# Antibody Fv variants against a tetratricopeptide repeat protein

Target, a tetratricopeptide repeat protein from *Streptomyces brevispora* (residues unprefixed): MRPQDEGTADVPRARALLERHRGRSLRGLGRFEESRDRLGAALRYFRANGDTYNTARTLTDLAETWLDASDTAAARPLIEAAITTLSGQGAEYHVAHLRGMRERCLAEERGTG

Starting Fv (heavy chain H:, light chain L:, each numbered sequentially): VH: EVKLHQSGAELVNPGASVKISCKAPGYTSSYDPFEWVKQRPGHGLEWIGEIDPEYGITNYNEKFKDKATFTADTSSNTAYMQLSSLTSDDSAVYYCAKISFRYWGQGTTVTVSS VL: DIELTQSPSSMYASLGERVTITCKASQDIYNLLNWFQQKPGKSPKTLIYHATSLKDGVPSRFSGSGSGQDYSLIISSLEFEDMGIYYCLQAYGLTMTFGGGTKLELK

Here is the predicted structure of the unmutated complex.
């Protein structure tokens, strides 16, 4: 018997999507710490529901909060984790976006060097 | 500093139940869950779980799912934790927190008599 | 559950010393880690959000660093009021977990 009954969240999918939307809005306002709080909640809910696709999309959103705050070191592991997951799912449009974010990290690191 | 207000200390008999309240100021965001934390002397901090007050959705640490029950009243911005079937292991200070632990309550001491 | 191993469990340090407290997670937690200070008889207080972000009002001698599984809280120059117990918390897993704590005492 799989232990899926344990750790399965009682949170509706709509709540996870709402938290991600709130996180994106807060990032747009430059409220990065609050944005990361909302995106972290979305991650927990998507992971609890076994939604690997939206987990990876939310890692992407989290990486963007770090990049917008100019912290490439915090962003890079998130980008790599999201690429790995979304490549395995054939999400080529989103993988191309993530590769662009990776290039942005490299460019910013060279510029600060 | 913003503080959550918790109900007062409880001295109770084994096997009883208690209900702890946690009131957030009216100007705090309604988006964030209330978090509950246990601290026994010498054991550090343990996360009990959380409740989303808007939807009533709960997430319990498996260790506490048969011990703790969360409820919330959005109109008063108050969360509640009921602890049931109390034993001496339940004697602890219980904290609530909100907005990703930015705001903490003062703690509620529960003492289960021997 | 994601385990956090906090080191050391206790330590003595002198005023003005640099203090480093570490927190190791059993898996990657992507900087979703907070640091708290707790003084005797008081509620915990948040020092650092998301591994590196200092909470408004916390002295700048506190900083956080790390990524992946390995995180540190740093006090650049210890002050008398910094004595207490320090905890890390991960908020990546479905079940949030605290480290075991580090008691910091004046030498």
């Amino acid at each position: 018997m799989r232990p899926q009954d344990e750790g399965t969240a009682d949170v509706p999918r709509a709540r996870a999507l709402l938290e991600r939307h709130r996180g994106r809005s807060l990032r747009g306002l430059g409220r990065f710490e609050e944005s990361r709080d909302r995106l972290g909640a979305a991650l927990r809910y998507f992971r609890a529901n076994g939604d690997t696709y939206n987990t990876a999309r939310t890692l992407t959103d989290l990486a963007e909060t770090w990049l917008d705050a100019s912290d490439t070191a915090a962003a890079r592991p998130l980008i790599e984790a999201a690429i790995t997951t979304l490549s395995g799912q054939g999400a080529e449009y989103h993988v191309a976006h993530l590769r662009g974010m990776r290039e942005r990290c490299l460019a910013e690191e060279r510029g600060t060097g | 500093e913003v503080k959550l207000h918790q109900s007062g200390a409880e001295l109770v008999n084994p096997g009883a139940s208690v209900k702890i309240s946690c009131k957030a100021p009216g100007y705090t965001s309604s988006y964030d869950p209330f978090e509950w934390v246990k601290q026994r002397p010498g054991h550090g901090l343990e996360w009990i779980g959380e409740i989303d007050p808007e939807y009533g959705i709960t997430n319990y640490n498996e260790k506490f799912k048969d011990k703790a029950t969360f409820t919330a009243d959005t109109s008063s911005n108050t969360a509640y934790m009921q602890l049931s079937s109390l034993t001496s292991d339940d004697s602890a200070v219980y904290y609530c927190a909100k907005i990703s632990f930015r705001y903490w309550g003062q703690g509620t001491t529960v003492t289960v008599s021997s | 559950d994601i385990e956090l191993t906090q080191s050391p469990s206790s330590m003595y340090a002198s005023l003005g010393e640099r203090v480093t407290i570490t927190c190791k997670a059993s898996q990657d937690i992507y900087n979703l880690l907070n640091w708290f200070q707790q003084k005797p008889g008081k509620s915990p207080k948040t020092l650092i959000y998301h591994a590196t972000s200092l909470k408004d009002g916390v002295p700048s001698r506190f900083s956080g660093s790390g990524s992946g599984q390995d995180y540190s809280l740093i006090i650049s120059s210890l002050e008398f009021e910094d004595m207490g117990i320090y905890y890390c918390l991960q908020a990546y897993g479905l079940t949030m977990t605290f480290g075991g704590g580090t008691k910091l005492e004046l030498k």

All structures and binding effects reported here were predicted, not measured.

## Trial 1: L:Leu32Tyr and L:Ala91Asp

With these swaps, the binder ended up with weaker predicted binding. In the parent, L:Leu32 (CDR-L1) lay against Gly40 and L:Ala91 (CDR-L3) grazed Arg44. The variant could not be placed reliably, leaving the loss unexplained.

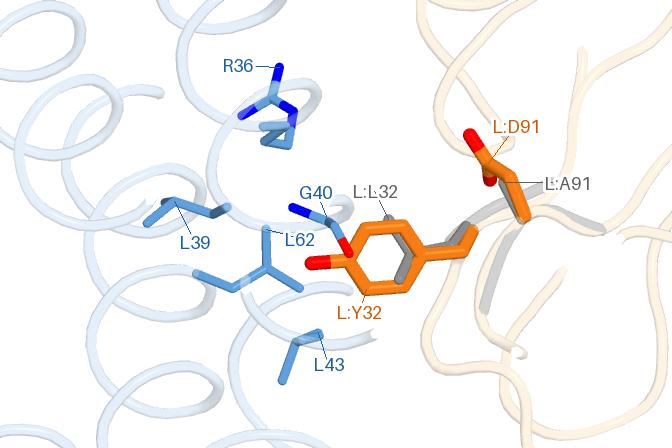
L:Leu32Tyr and L:Ala91Asp overlaid on the parent's pose near Gly40 and Leu43, with old side chains gray, new ones orange and target residues blue. Here and below, any dashes link polar atoms that lie close in one sampled model; only those that persist from model to model count as bonds in the text.

## Trial 2: H:Asp52Ile

Relative to the parent, H:Asp52Ile weakened the modelled interaction. The CDR-H2 aspartate had formed a salt bridge with Arg15, which isoleucine cannot do. Losing that pairing may have mattered, although the variant's pose was uncertain.

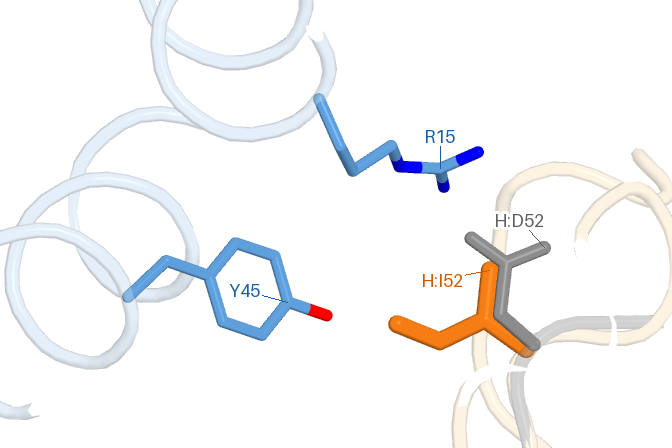
H:Asp52Ile overlaid on the parent's pose, with Arg15 and Tyr45.

## Trial 3: H:Tyr55Glu and H:Arg102Leu

This variant was predicted to be a worse binder than the parent. H:Tyr55 (CDR-H2) had rested against Arg15, and H:Arg102 (CDR-H3) had formed a salt bridge with Asp37. Removing either the ring or the positive charge could have been costly, but no dependable pose emerged.

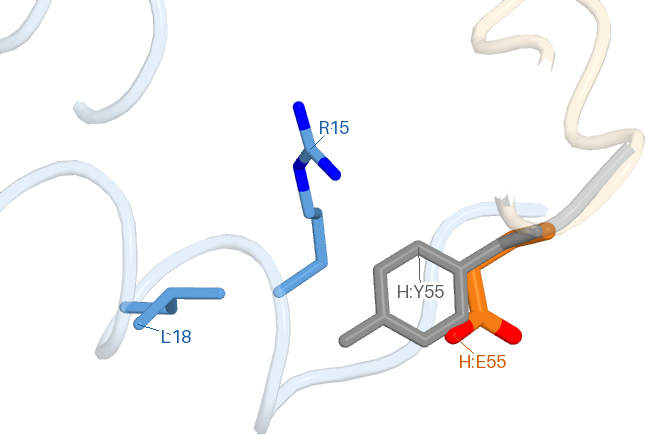
H:Tyr55Glu overlaid on the parent's pose, with Arg15 and Leu18.

## Trial 4: H:Pro33Ile

Following H:Pro33Ile, the binder was expected to bind more weakly. The CDR-H1 proline had only brushed Tyr45, and the variant's placement was unreliable. Because proline restricts the backbone, its contribution may have been to loop shape.

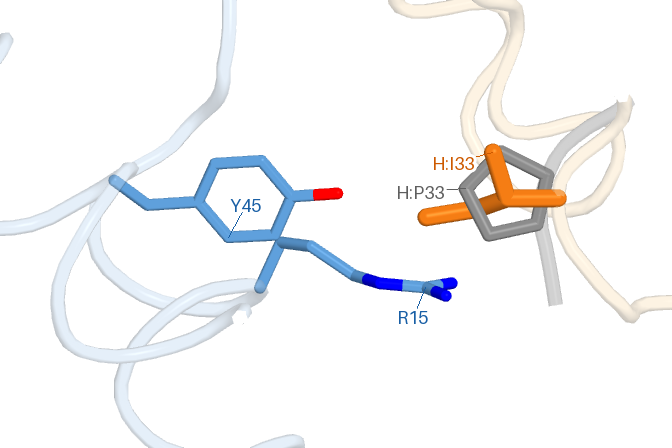
H:Pro33Ile overlaid on the parent's pose, with Arg15 and Tyr45.

## Trial 5: H:Asp32Asn and L:Tyr92Val

These swaps raised the predicted affinity greatly, and the variant became the parent. In CDR-H1, H:Asn32 gave up the aspartate's salt bridge with Arg38. In CDR-L3, L:Val92 kept the backbone hydrogen bond and packing with Arg47, but lost the tyrosine's other hydrogen bond to it and the contact with Leu43.

Elsewhere, H:Glu50 and H:Asn59 gained hydrogen bonds to Tyr45, and L:Gln27 to Arg47, while contacts with Val11, Arg15 and Ala81 were lost. The interface may have settled into a better fit, though neither swap was tested alone.

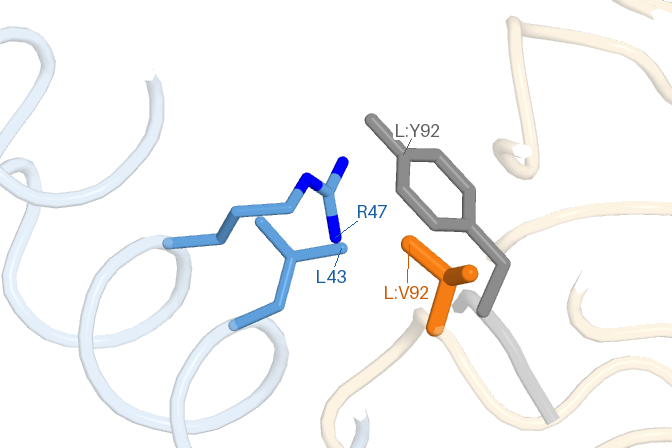
L:Tyr92Val with Leu43 and Arg47.

## Trial 6: H:Asn32Asp and L:Ala91Phe

With these swaps in place, the target was engaged about as well as by the parent in the prediction. H:Asp32 restored the Arg38 salt bridge, while L:Phe91, like alanine, only skimmed Gly40 and Arg44. Packing was gained at Arg15, Leu62 and Ala81, but the hydrogen bonds from H:Asn59 to Tyr45 and L:Tyr49 to Glu33 disappeared. These changes may have cancelled out.

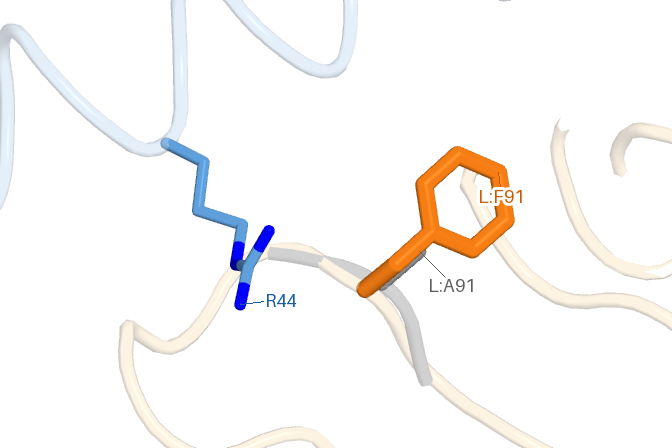
L:Ala91Phe with Arg44.

## Trial 7: L:Leu32Tyr and L:Met96Glu

With this pair, predicted binding ended up far worse. The contacts did not explain it: L:Tyr32 hydrogen-bonded to the backbone of Arg36 and Gly40 and reached Leu43 and Leu62, while L:Glu96 (CDR-L3) added a salt bridge to methionine's packing against Arg44. Crowding by the ring or the cost of burying a charge may have outweighed these gains. Both variants carrying L:Tyr32 fared worse, but each had a second swap.

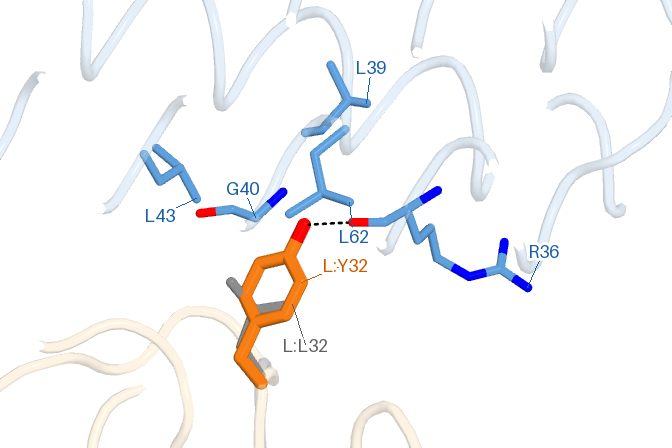
L:Leu32Tyr with Arg36, Gly40, Leu43 and Leu62.

## Trial 8: L:Ala91Gln and L:Leu94Ile

Relative to the parent, these swaps strengthened the computed interaction, and both were carried forward. L:Gln91 remained in marginal contact with Gly40 and Arg44. L:Ile94 kept leucine's packing against Tyr45 and Ala48 and gained a backbone hydrogen bond to Arg44. CDR-L3 may have sat better against this helix, but the swaps' contributions were not separated.

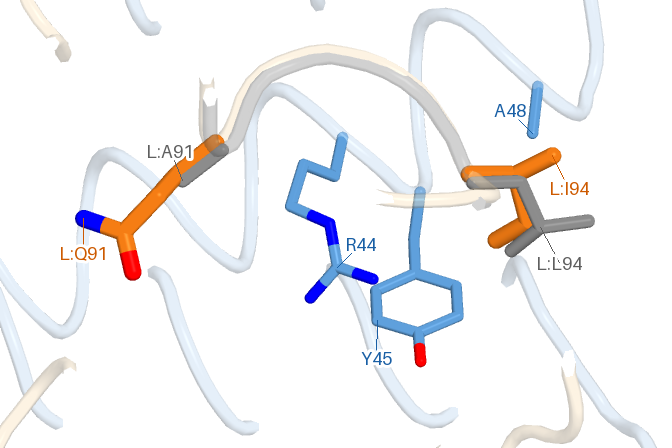
L:Leu94Ile and L:Ala91Gln with Arg44, Tyr45 and Ala48.

## Trial 9: L:Asn31Leu

The L:Asn31Leu variant was predicted to be a better binder and became the parent. The CDR-L1 asparagine had scarcely reached Ala74, whereas leucine nestled against Trp66, Ala74 and Leu78. Covering this hydrophobic patch with a nonpolar side chain probably drove the gain. H:Asp52 also regained packing and a salt bridge with Arg15.

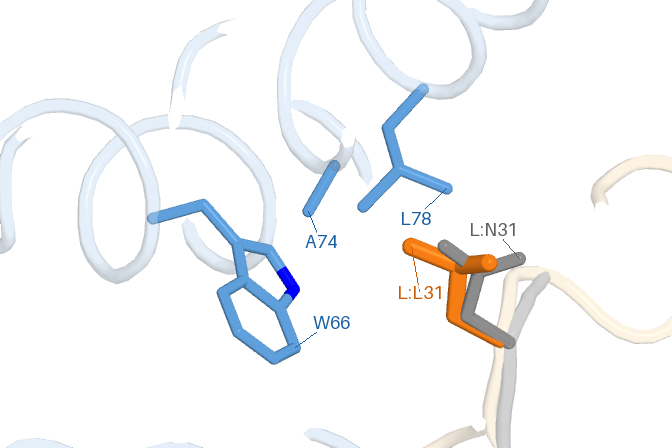
L:Asn31Leu with Trp66, Ala74 and Leu78.

## Trial 10: H:Ile57Trp

Following H:Ile57Trp, predicted binding was about as strong as before, and the parent was kept. The larger ring extended this CDR-H2 contact from Val11 to Arg15 and Leu18, but H:Asp52 lost its packing and salt bridge with Arg15. One interaction apparently replaced another.

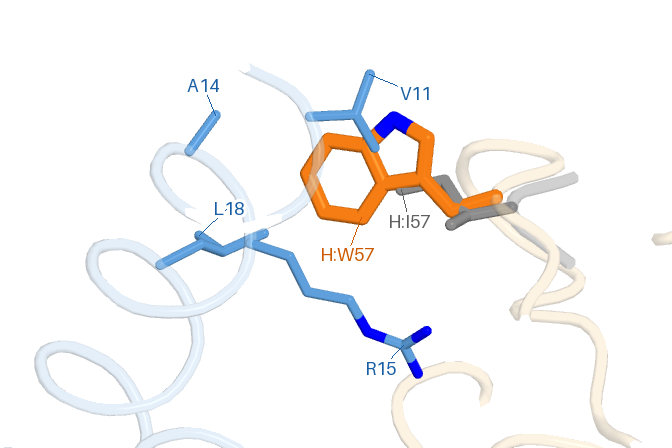
H:Ile57Trp with Val11, Arg15 and Leu18.

## Trial 11: L:Leu31Asn and L:Ile94Leu

These reversions lowered the expected affinity. L:Asn31 lost Trp66 and Leu78 and only grazed Ala74. L:Leu94 retained isoleucine's contacts, so the backbone hydrogen bond to Arg44 did not require isoleucine. Together with trial 9, this pointed to the uncovered hydrophobic patch as the likelier cause.

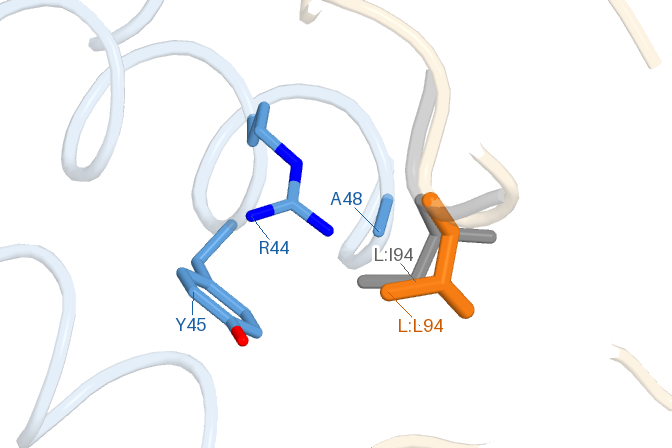
L:Ile94Leu with Arg44, Tyr45 and Ala48.

## Trial 12: L:Tyr30Trp and L:Val92Gly

With these swaps in place, modelled engagement roughly matched the parent's, and neither was kept. L:Trp30 (CDR-L1) still met Leu43 and Leu59 but exchanged Leu78 for Arg47 and Thr55. L:Gly92 lost valine's packing against Arg47 while keeping the backbone hydrogen bond, which needs no side chain. H:Glu50 switched its salt bridge from Arg44 to Arg15, which H:Asp52 released. The rearrangements seemed to balance.

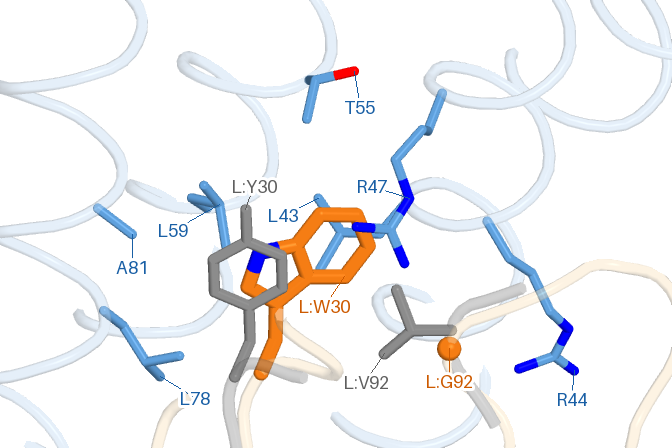
L:Tyr30Trp and L:Val92Gly with Leu43, Arg47, Thr55, Leu59 and Leu78.

## Trial 13: L:Leu32Met and L:Ser53Leu

The binder ended up with about the same predicted binding after these swaps, so the parent stood. L:Met32 lost leucine's contact with Leu62 and only brushed Arg36 and Gly40. In CDR-L2, L:Leu53 lay against Trp66, which serine had hardly reached. Nonpolar contact gained at one site may have offset that lost at the other.

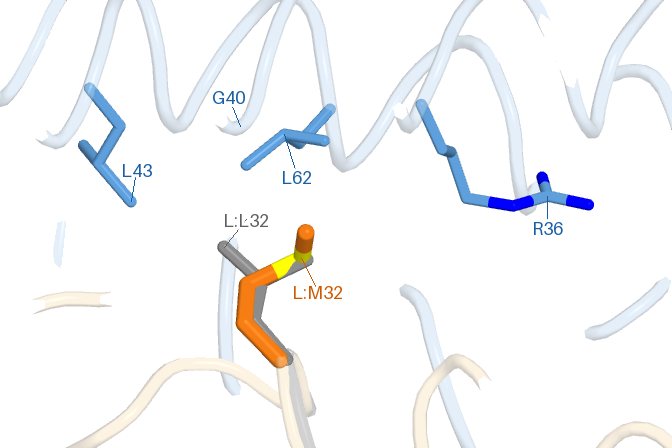
L:Leu32Met with Arg36, Gly40, Leu43 and Leu62.

## Trial 14: L:Gly93Glu and L:Ile94Lys

Relative to the parent, this pair weakened the predicted interaction. Both CDR-L3 positions lost their backbone hydrogen bonds to Arg44. L:Glu93 formed no salt bridge with the nearby Arg44 or Arg47, and L:Lys94 kept Ala48 but lost Tyr45. Replacing glycine may have distorted the loop, and lysine may have suited this arginine-rich helix poorly.

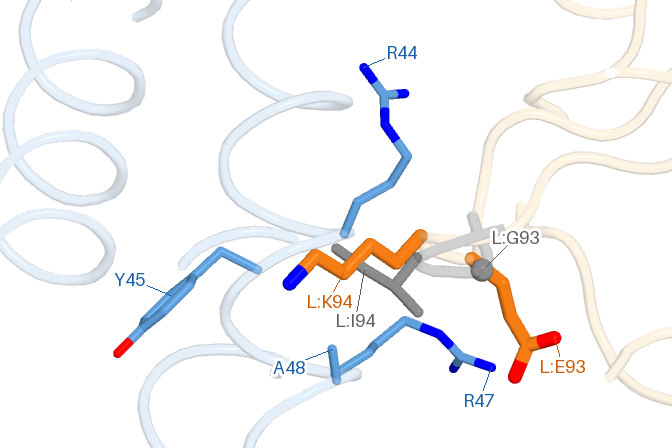
L:Gly93Glu and L:Ile94Lys with Arg44, Tyr45, Arg47 and Ala48.

## Trial 15: H:Arg102Lys and L:His50Arg

This variant was computed to be a far worse binder than the parent. Both original residues had engaged Asp37, H:Arg102 by a salt bridge and L:His50 (CDR-L2) by a hydrogen bond. The histidine had also fitted against Glu33, Arg36 and Trp66. No trustworthy pose was obtained, but the loss suggested that positive charge alone was insufficient here.

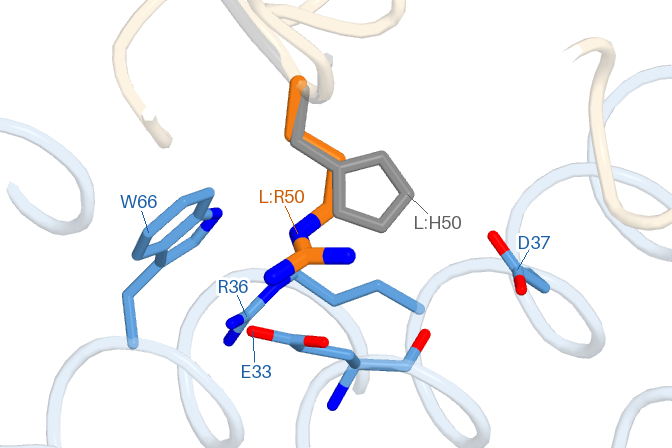
L:His50Arg overlaid on the parent's pose, with Glu33, Arg36, Asp37 and Trp66.

## Final design

The best design came from trial 9 and carried H:Asp32Asn, L:Asn31Leu, L:Ala91Gln, L:Tyr92Val and L:Leu94Ile. Its interface was confidently modelled, and its predicted binding was far better than the starting design's.

Final sequence: VH: EVKLHQSGAELVNPGASVKISCKAPGYTSSYNPFEWVKQRPGHGLEWIGEIDPEYGITNYNEKFKDKATFTADTSSNTAYMQLSSLTSDDSAVYYCAKISFRYWGQGTTVTVSS VL: DIELTQSPSSMYASLGERVTITCKASQDIYLLLNWFQQKPGKSPKTLIYHATSLKDGVPSRFSGSGSGQDYSLIISSLEFEDMGIYYCLQQVGITMTFGGGTKLELK

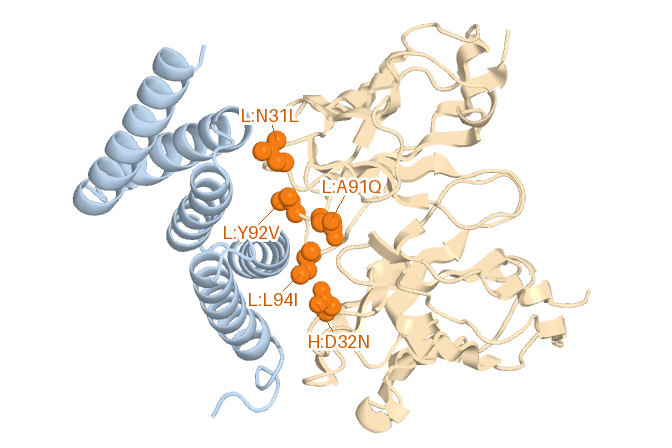
The final complex, with the target pale blue, the binder pale orange and side chains differing from the start as orange spheres.

## What the predictions favored

The predictions favored hydrophobic coverage by CDR-L1. The clearest evidence was for L:Leu31 on Trp66, Ala74 and Leu78, supported by an aromatic residue at L:30 against Leu43 and Leu59, and L:Leu32 against Leu62.

Along the Arg44 to Ala48 stretch, they favored backbone hydrogen bonds from CDR-L3, with a small residue at L:92, glycine at L:93, a branched nonpolar residue at L:94 and methionine at L:96. Most of this evidence came from paired swaps.

The best design matched target arginines with acids: H:Glu50 with Arg44, H:Asp52 with Arg15 and H:Glu54 with Arg22. H:Tyr55 met Leu18 and Arg22, while H:Arg102 and L:His50 held Asp37. The salt bridge to Arg38 appeared dispensable.

The predictions argued against isoleucine at H:33 or H:52 and, with less certainty, against tyrosine at L:32, replacing the Asp37 partners, or adding charges to CDR-L3. Extra bulk or an extra salt bridge did not reliably improve predicted binding.